Antibody Fv recognition of Blautia HPr

The target is a Blautia protein annotated as an HPr component, a phosphocarrier of the bacterial sugar phosphotransferase system. The site combines helical surface, including a hydrophobic patch, with neighbouring strands and loops rich in charged residues.

Target: MDRFFIELNTQERVEEYLRIMGKYEGDVKILAGDYEVDGKSVLGIFSLDLSHPVEIILYAADEEIKKRLEKFRV

Starting Fv: VH: EVQLQESGPSLVKPSQTLSLTCSVTGDSFTSEDISWIRKFPGNKLEYMGYILNKGNPNYHPSLKSRISITRDTSKNQHYLQLSSVTTEDTATYYCANTSLDYWGEGTLVTVSA VL: DIVLTQSPATLSVTPGDSVSLSCRASQSVLSFLHWYQQKSHESPRLLIKYADILESGIPSRFSGSGSGTDFTLSINSVETEDFGMYFCQQQLTSPLTFGGGTKLEIK

In silico complex, binder last:
């Protein structure tokens, strides 16, 4: 299980993030304050306040996915 | 693995309220965010609305005055109500997760006098 | 609402043929365009997500391409189990919308 903060503050970053997650086989959550959403759900992610970094939790280890997510990491 | 199953009456009279239940079983991680979709005769699909784990439901504008999507988290069930139905509401009704990669089997609801 | 226009409405082919199905959006959906298959008496089955990412468990003869407004689903060497309806679906803007479908049928 890996958890870190990412910045998804533009529509383009959300699109790229979701495309990366489209290749991830494990479960993923995004946390923002008291909110918790499916990290593969476009509707869930756009329901969050994305003006600030959000916390991602990757429940299955995947080093390639973590590498692709580095550009969002804060 | 998430499994979704729709249940409810298969026949509803015009002007009545159509009420359906979506029961969710299996791994609950992705099943808390539920969509409702219907397929009309003639293979037209309509996304009716959704409810997220937190927040208010979101409805298709054409249905907003007659639709209700709710849930009971203690029972892992979600509910669709559609009031004032007409024969044009005859369709197969599906529940699915909001990513639309897990779908229920669907249930045909016929609206007829 | 974003309108998705699928063409052709019906495509009649012989098993072994390769085919392409078109989906055009009335405005850009970026890459938030997914493809579903629905056979008679079954639920829709996700084939392609985000325009070109093959869903796990879907045969590699299926592929997707496009971005923005123009999208294509390709089936290389159609098999008998591939006959049925194909729908595109956009997830960028509420209300979420489906295309009108393409029926793939045996010639």
């Amino acid at each position: 299980m890996d958890r870190f903060f990412i910045e998804l503050n533009t529509q383009e970053r959300v699109e790229e993030y979701l495309r990366i997650m489209g290749k991830y086989e494990g479960d993923v959550k995004i946390l923002a304050g008291d909110y918790e959403v499916d990290g593969k759900s476009v509707l869930g992610i756009f329901s969050l306040d994305l003006s600030h970094p959000v916390e991602i939790i990757l429940y299955a280890a995947d080093e390639e996915i973590k590498k692709r997510l580095e550009k969002f990491r804060v | 693995e998430v499994q979704l199953q729709e249940s409810g009456p298969s026949l509803v009279k015009p002007s009545q309220t159509l009420s359906l239940t979506c029961s969710v079983t299996g791994d609950s991680f992705t099943s808390e965010d539920i969509s409702w979709i219907r397929k009309f005769p003639g293979n037209k699909l309509e996304y009716m609305g959704y409810i997220l784990n937190k927040g208010n439901p979101n409805y298709h504008p054409s249905l907003k005055s007659r639709i209700s999507i709710t849930r009971d988290t203690s029972k892992n069930q979600h509910y669709l109500q559609l009031s004032s139905v007409t024969t044009e509401d005859t369709a197969t009704y599906y529940c699915a997760n909001t990513s639309l990669d897990y779908w229920g089997e669907g249930t045909l609801v016929t609206v007829s006098a | 609402d974003i309108v998705l226009t699928q063409s052709p409405a019906t495509l009649s082919v012989t098993p072994g043929d390769s085919v392409s199905l078109s989906c055009r959006a009335s405005q850009s959906v970026l890459s938030f365009l997914h493809w579903y298959q629905q056979k008679s008496h079954e639920s829709p089955r996700l084939l392609i997500k985000y325009a070109d990412i093959l869903e796990s468990g879907i045969p590699s003869r299926f592929s997707g391409s496009g971005s923005g407004t123009d999208f294509t689903l390709s089936i290389n060497s159609v098999e008998t189990e591939d006959f049925g309806m194909y729908f595109c679906q956009q997830q960028l803007t509420s209300p979420l919308t489906f295309g009108g479908g393409t029926k793939l049928e045996i010639k």

Binder residues are marked HC (heavy chain) or LC (light chain) and numbered sequentially along each chain, not by an antibody scheme. All structures and binding effects here are computed, not measured.

1. The first variant is HC N53H + LC L96F. HC N53 grazes target E36, and LC L96 rests against target L43. With these swaps installed, the binder is predicted to be inferior to the starting design. The histidine finds no steady partner, while the phenylalanine still meets L43. The contacts do not explain the decline.

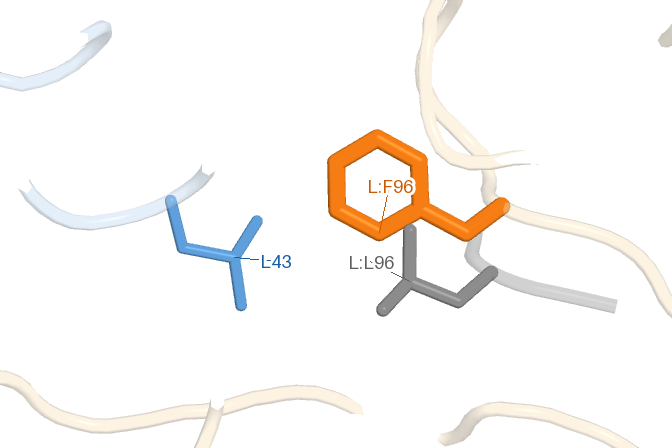
LC L96F beside target L43, with the old side chain gray, the new one orange and the target blue. In every panel, a dashed line is a polar contact in that particular model; the text counts only contacts that most of the models share.

2. HC F29N + L52T replaces a CDR-H1 ring lying against target D27, K29 and Y59, and a CDR-H2 leucine over target G44. The variant likely ranks below the starting design. The asparagine keeps Y59 and makes a backbone hydrogen bond with D27, but the threonine disengages. Reduced nonpolar coverage is a plausible cause.

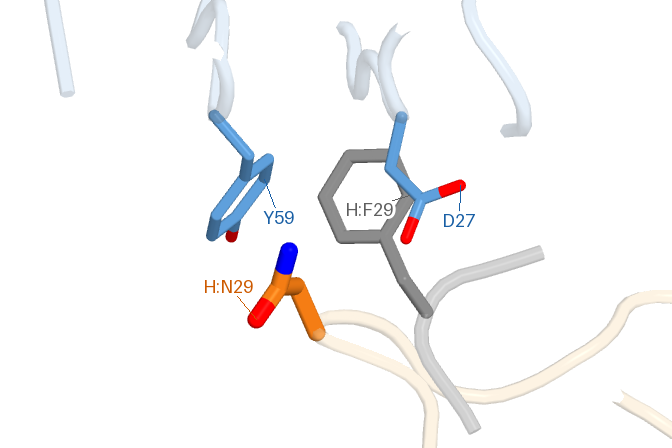
HC F29N with target D27 and Y59, the old binder overlaid on the new pose.

3. In CDR-H2, HC Y50P + L52G removes the side chains covering target L43 and G44. The binder's modelled hold on the target is far weaker. Neither replacement keeps a steady contact, and new HC N53 contacts with target Y35 and S47 do not compensate. Uncovering the hydrophobic patch is probably costly, and proline and glycine may also disturb the backbone.

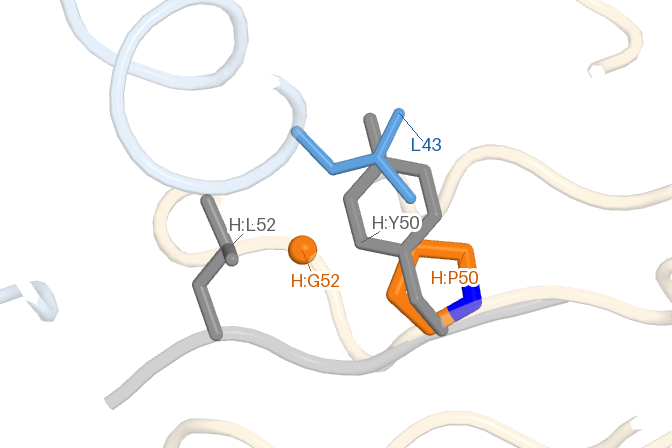
HC Y50P + L52G near target L43, the old binder overlaid on the new pose.

4. HC F29Y + LC Y50Q alters the ring against target D27, K29 and Y59 and the CDR-L2 ring against target L18 and R19. Predicted binding is judged equivalent, so the starting design stays. The tyrosine keeps D27 and Y59 and adds backbone hydrogen bonds with D27 and K29. The glutamine preserves the L18 and R19 contacts, suggesting that they do not require a ring.

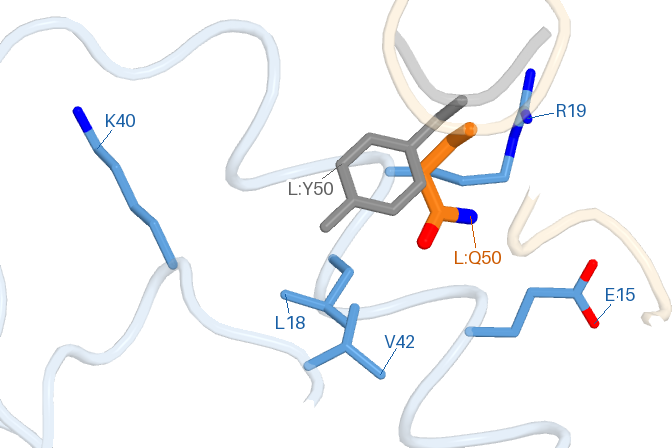
LC Y50Q among target E15, L18, R19, K40 and V42.

5. HC T30N + D33E changes two CDR-H1 residues that only brush target D38. The result is a tighter binder in the prediction and becomes the best design so far. The asparagine lies against D38 and hydrogen-bonds to it, while the glutamate lightly reaches target E36, V37, D38 and S41. An amide donor suits a carboxylate and may explain the gain, though neither swap is tested alone.

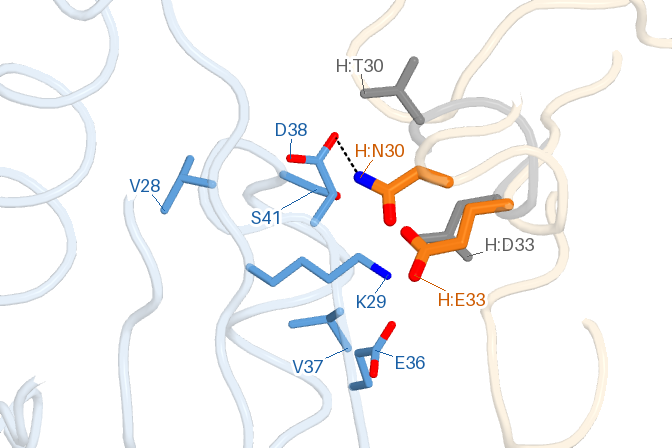
HC T30N + D33E near target E36, V37, D38 and S41.

6. In HC S99Q + LC S31T, the HC serine skims target D38, K40 and S41, and the LC serine hydrogen-bonds to target E15. With both swaps installed, the binder is expected to equal the best design so far, and neither is kept. The glutamine bonds to D38 and leans on K40, while the threonine retains the E15 bonds. Added contact brings no evident net benefit.

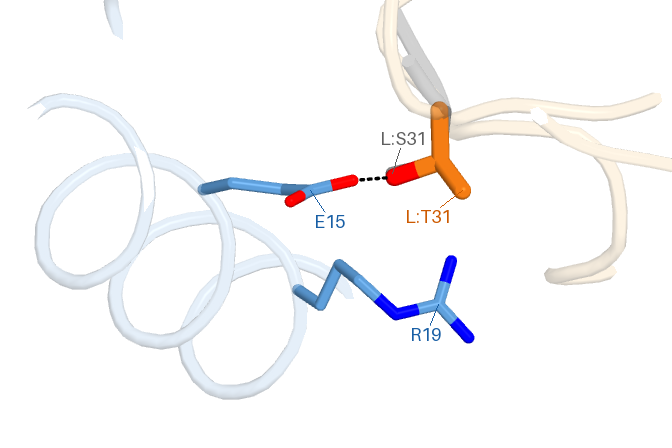
LC S31T beside target E15 and R19.

7. HC N56R + LC Q91L changes an asparagine with no steady partner and a CDR-L3 glutamine against target V42. The variant likely ranks alongside the best design so far and is set aside. The arginine also finds no partner, and the leucine keeps V42, which appears to accept either a polar or a nonpolar neighbour.

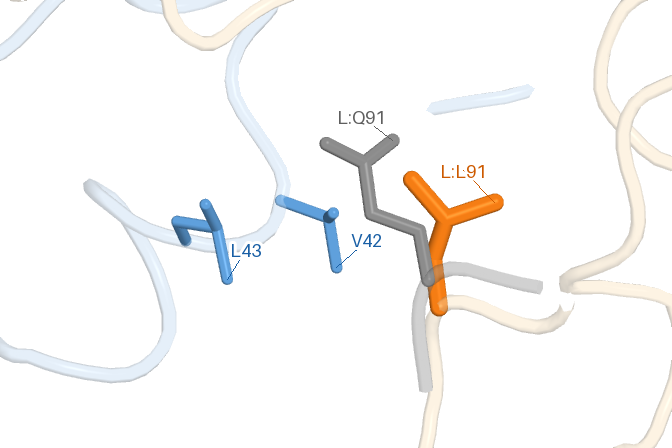
LC Q91L beside target V42 and L43.

8. LC L30I + S31A alters CDR-L1, where the leucine touches target Q11 and E15 and the serine hydrogen-bonds to E15. The computed hold is weaker. Isoleucine keeps the leucine's partners, but alanine only grazes E15 and R19. Loss of the hydroxyl, which both serine and threonine offer to E15, is the likeliest reason.

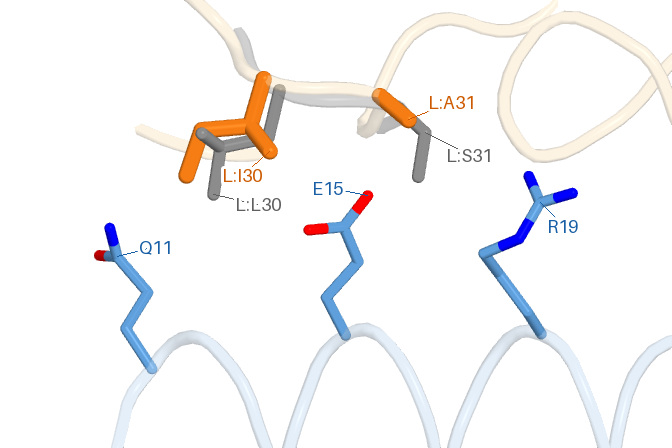
LC L30I + S31A with target Q11, E15 and R19.

9. HC T98L + LC K49T replaces a CDR-H3 threonine hydrogen-bonded to target S41 and a framework lysine bonded to the backbone of target G22. Predicted binding is judged far worse. Leucine touches S41 without bonding, the shorter LC threonine loses G22, and HC L52 leaves target L43 and G44. The lost polar anchors probably matter, though their shares cannot be separated.

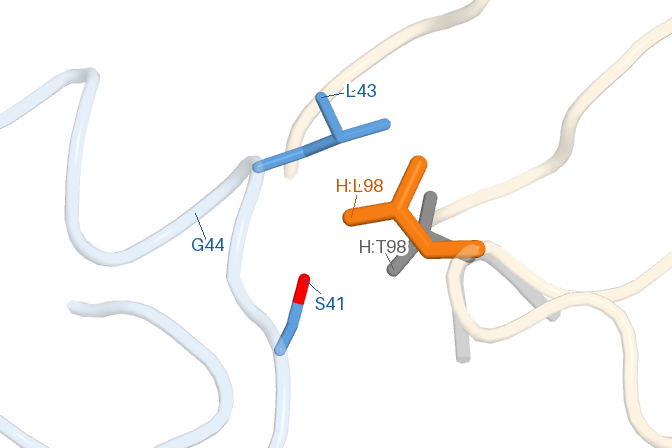
HC T98L beside target S41, L43 and G44.

10. HC S99Q + L100F changes neighbours in CDR-H3: the serine skims target D38, K40 and S41, and the leucine has no steady partner. The resulting binder is modelled as tighter and becomes the best design so far. The glutamine bonds to D38 and lies along K40, and the phenylalanine reaches target L43. Since S99Q brings no gain in variant 6, the added hydrophobic cover may be decisive, although the accompanying swaps differ.

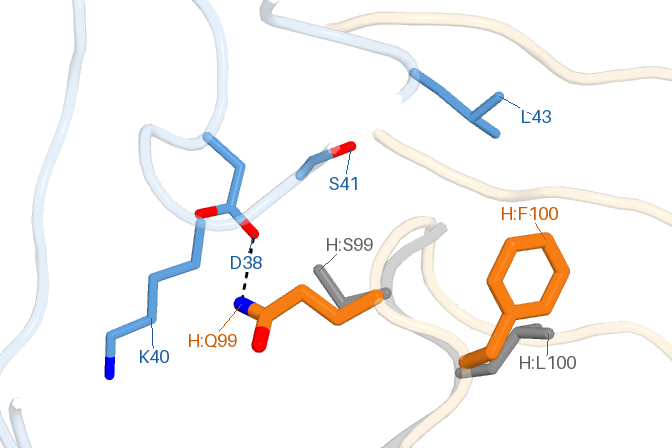
HC S99Q + L100F with target D38, K40, S41 and L43.

11. HC N30D + LC Y50E replaces the amide bonded to target D38 and the ring against target L18, R19 and V42. With these installed, the binder is predicted to be inferior to the best design so far. The aspartate sets a negative charge beside D38, and the glutamate retains only the backbone hydrogen bond with R19. Repulsion and lost packing probably both contribute.

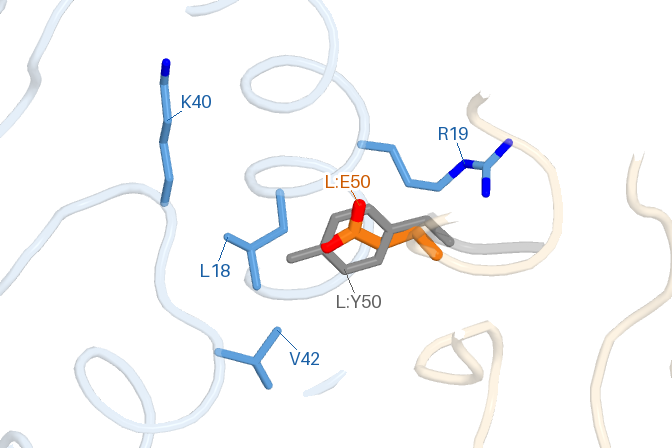
LC Y50E among target L18, R19, K40 and V42.

12. LC L30V + D52E changes the leucine against target Q11 and E15 and the aspartate salt-bridged to target R19. The variant likely ranks far below the best design so far. Glutamate keeps the bridge, but valine loses Q11, and LC S31 loses its backbone hydrogen bond with E15. CDR-L1 may sit less well, yet these modest changes hardly explain so large a drop.

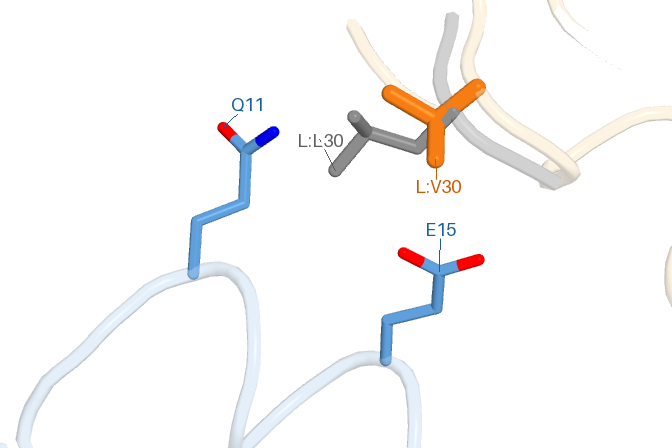
LC L30V beside target Q11 and E15.

13. HC N30L + E33K replaces the amide bonded to target D38 and the glutamate that, despite their like charges, bonds to the D38 backbone. The expected hold is far weaker. Leucine disengages, and lysine settles against target V37 without forming a salt bridge. HC F29, L52 and F100 also lose contacts. The hydrogen bonds around D38 seem to matter more than a simple match of charges.

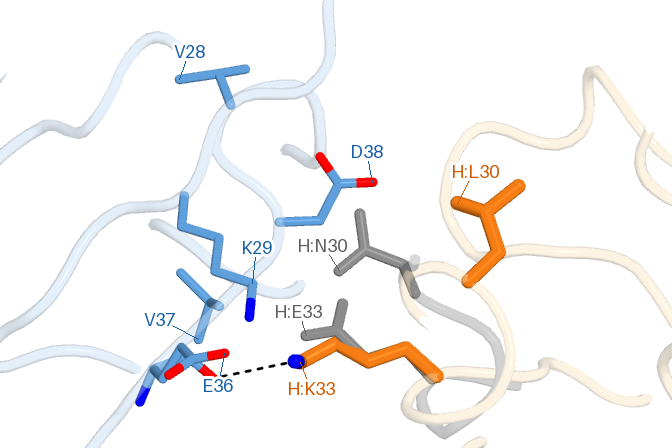
HC N30L + E33K near target E36, V37 and D38.

14. LC L30A + S94Q changes the leucine against target Q11 and E15 and a CDR-L3 serine with no steady partner. Predicted binding is judged better, making this the best design so far. Alanine only brushes Q11 and E15, and glutamine just reaches target L43. The contacts do not explain the gain, but a large side chain at LC 30 appears dispensable.

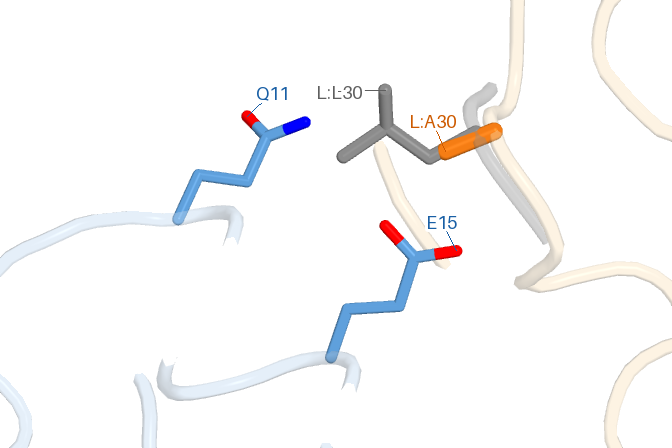
LC L30A beside target Q11 and E15.

15. HC N30Y + T98P replaces the amide bonded to target D38 and the threonine that bonds to target S41 and touches L43. The resulting binder is computed to be looser than the best design so far. Tyrosine meets D38 without a hydrogen bond, and proline only grazes D38, S41 and L43. As in variants 9 and 13, the missing bonds offer a likely explanation.

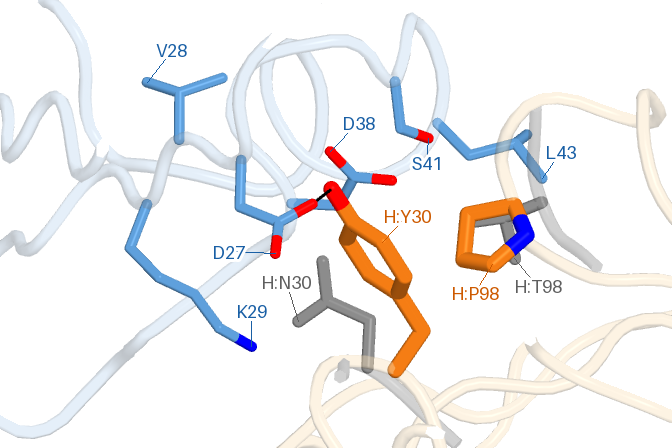
HC N30Y + T98P with target D38, S41 and L43 and the nearby D27 and K29.

16. HC F29L + LC F32S removes two rings, the HC one against target D27, V28, K29 and Y59 and the LC one against target E15, V42 and F46. With these swaps installed, the binder is predicted to be inferior to the best design so far. Leucine keeps most of its predecessor's partners, whereas serine disengages and neighbouring LC S31 loses its E15 bonds. This points to the LC ring as the costlier loss.

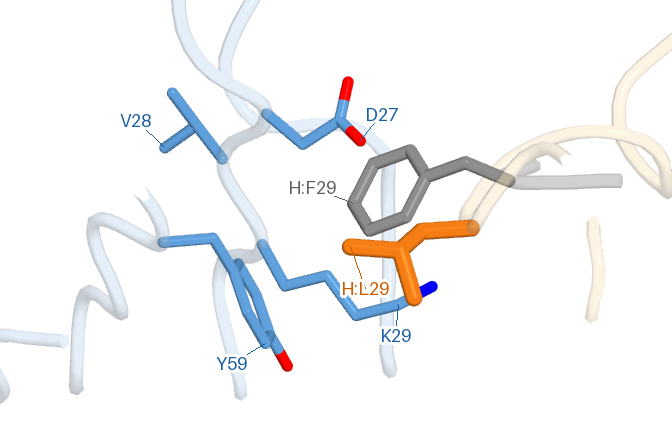
HC F29L with target D27, V28, K29 and Y59.

The best design overall is variant 14, carrying HC T30N + D33E + S99Q + L100F and LC L30A + S94Q. It is predicted to bind far better than the starting design, with a confidently modelled interface.

Final Fv: VH: EVQLQESGPSLVKPSQTLSLTCSVTGDSFNSEEISWIRKFPGNKLEYMGYILNKGNPNYHPSLKSRISITRDTSKNQHYLQLSSVTTEDTATYYCANTQFDYWGEGTLVTVSA VL: DIVLTQSPATLSVTPGDSVSLSCRASQSVASFLHWYQQKSHESPRLLIKYADILESGIPSRFSGSGSGTDFTLSINSVETEDFGMYFCQQQLTQPLTFGGGTKLEIK

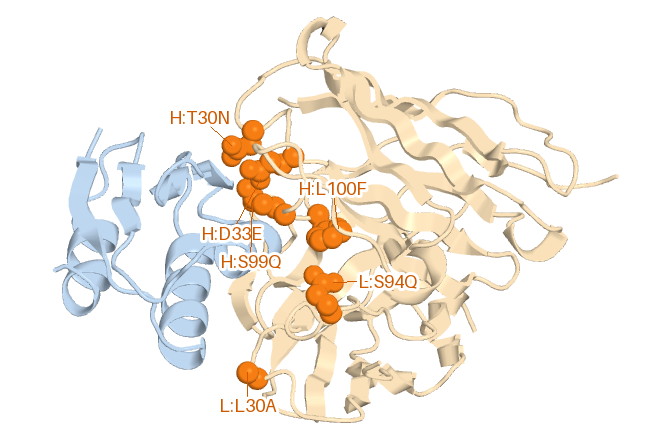
The final complex, with the target pale blue, the binder pale orange and the changed side chains as orange spheres.

The predictions favor nonpolar cover for the target's hydrophobic patch: HC Y50, HC F100 and LC L96 around L43, HC L52 over G44, and LC F32 against V42 and F46. At the edges they favor a ring at HC 29 against target Y59, and tyrosine or perhaps glutamine at LC 50 against target L18 and R19.

They also favor well-placed polar groups: amides at HC 30 and 99 for target D38, glutamate at HC 33 for its backbone, and hydroxyls at HC 98 and LC 31 for target S41 and E15. LC K49 supplies the reach to target G22, and LC D52 pairs with target R19. LC 30 can be small.

The changes to avoid, by these predictions, are an acid at HC 30, loss of the hydrogen-bonding groups, and shrinking the side chains that cover the patch. Because every variant combines swaps, each single-position preference remains an inference.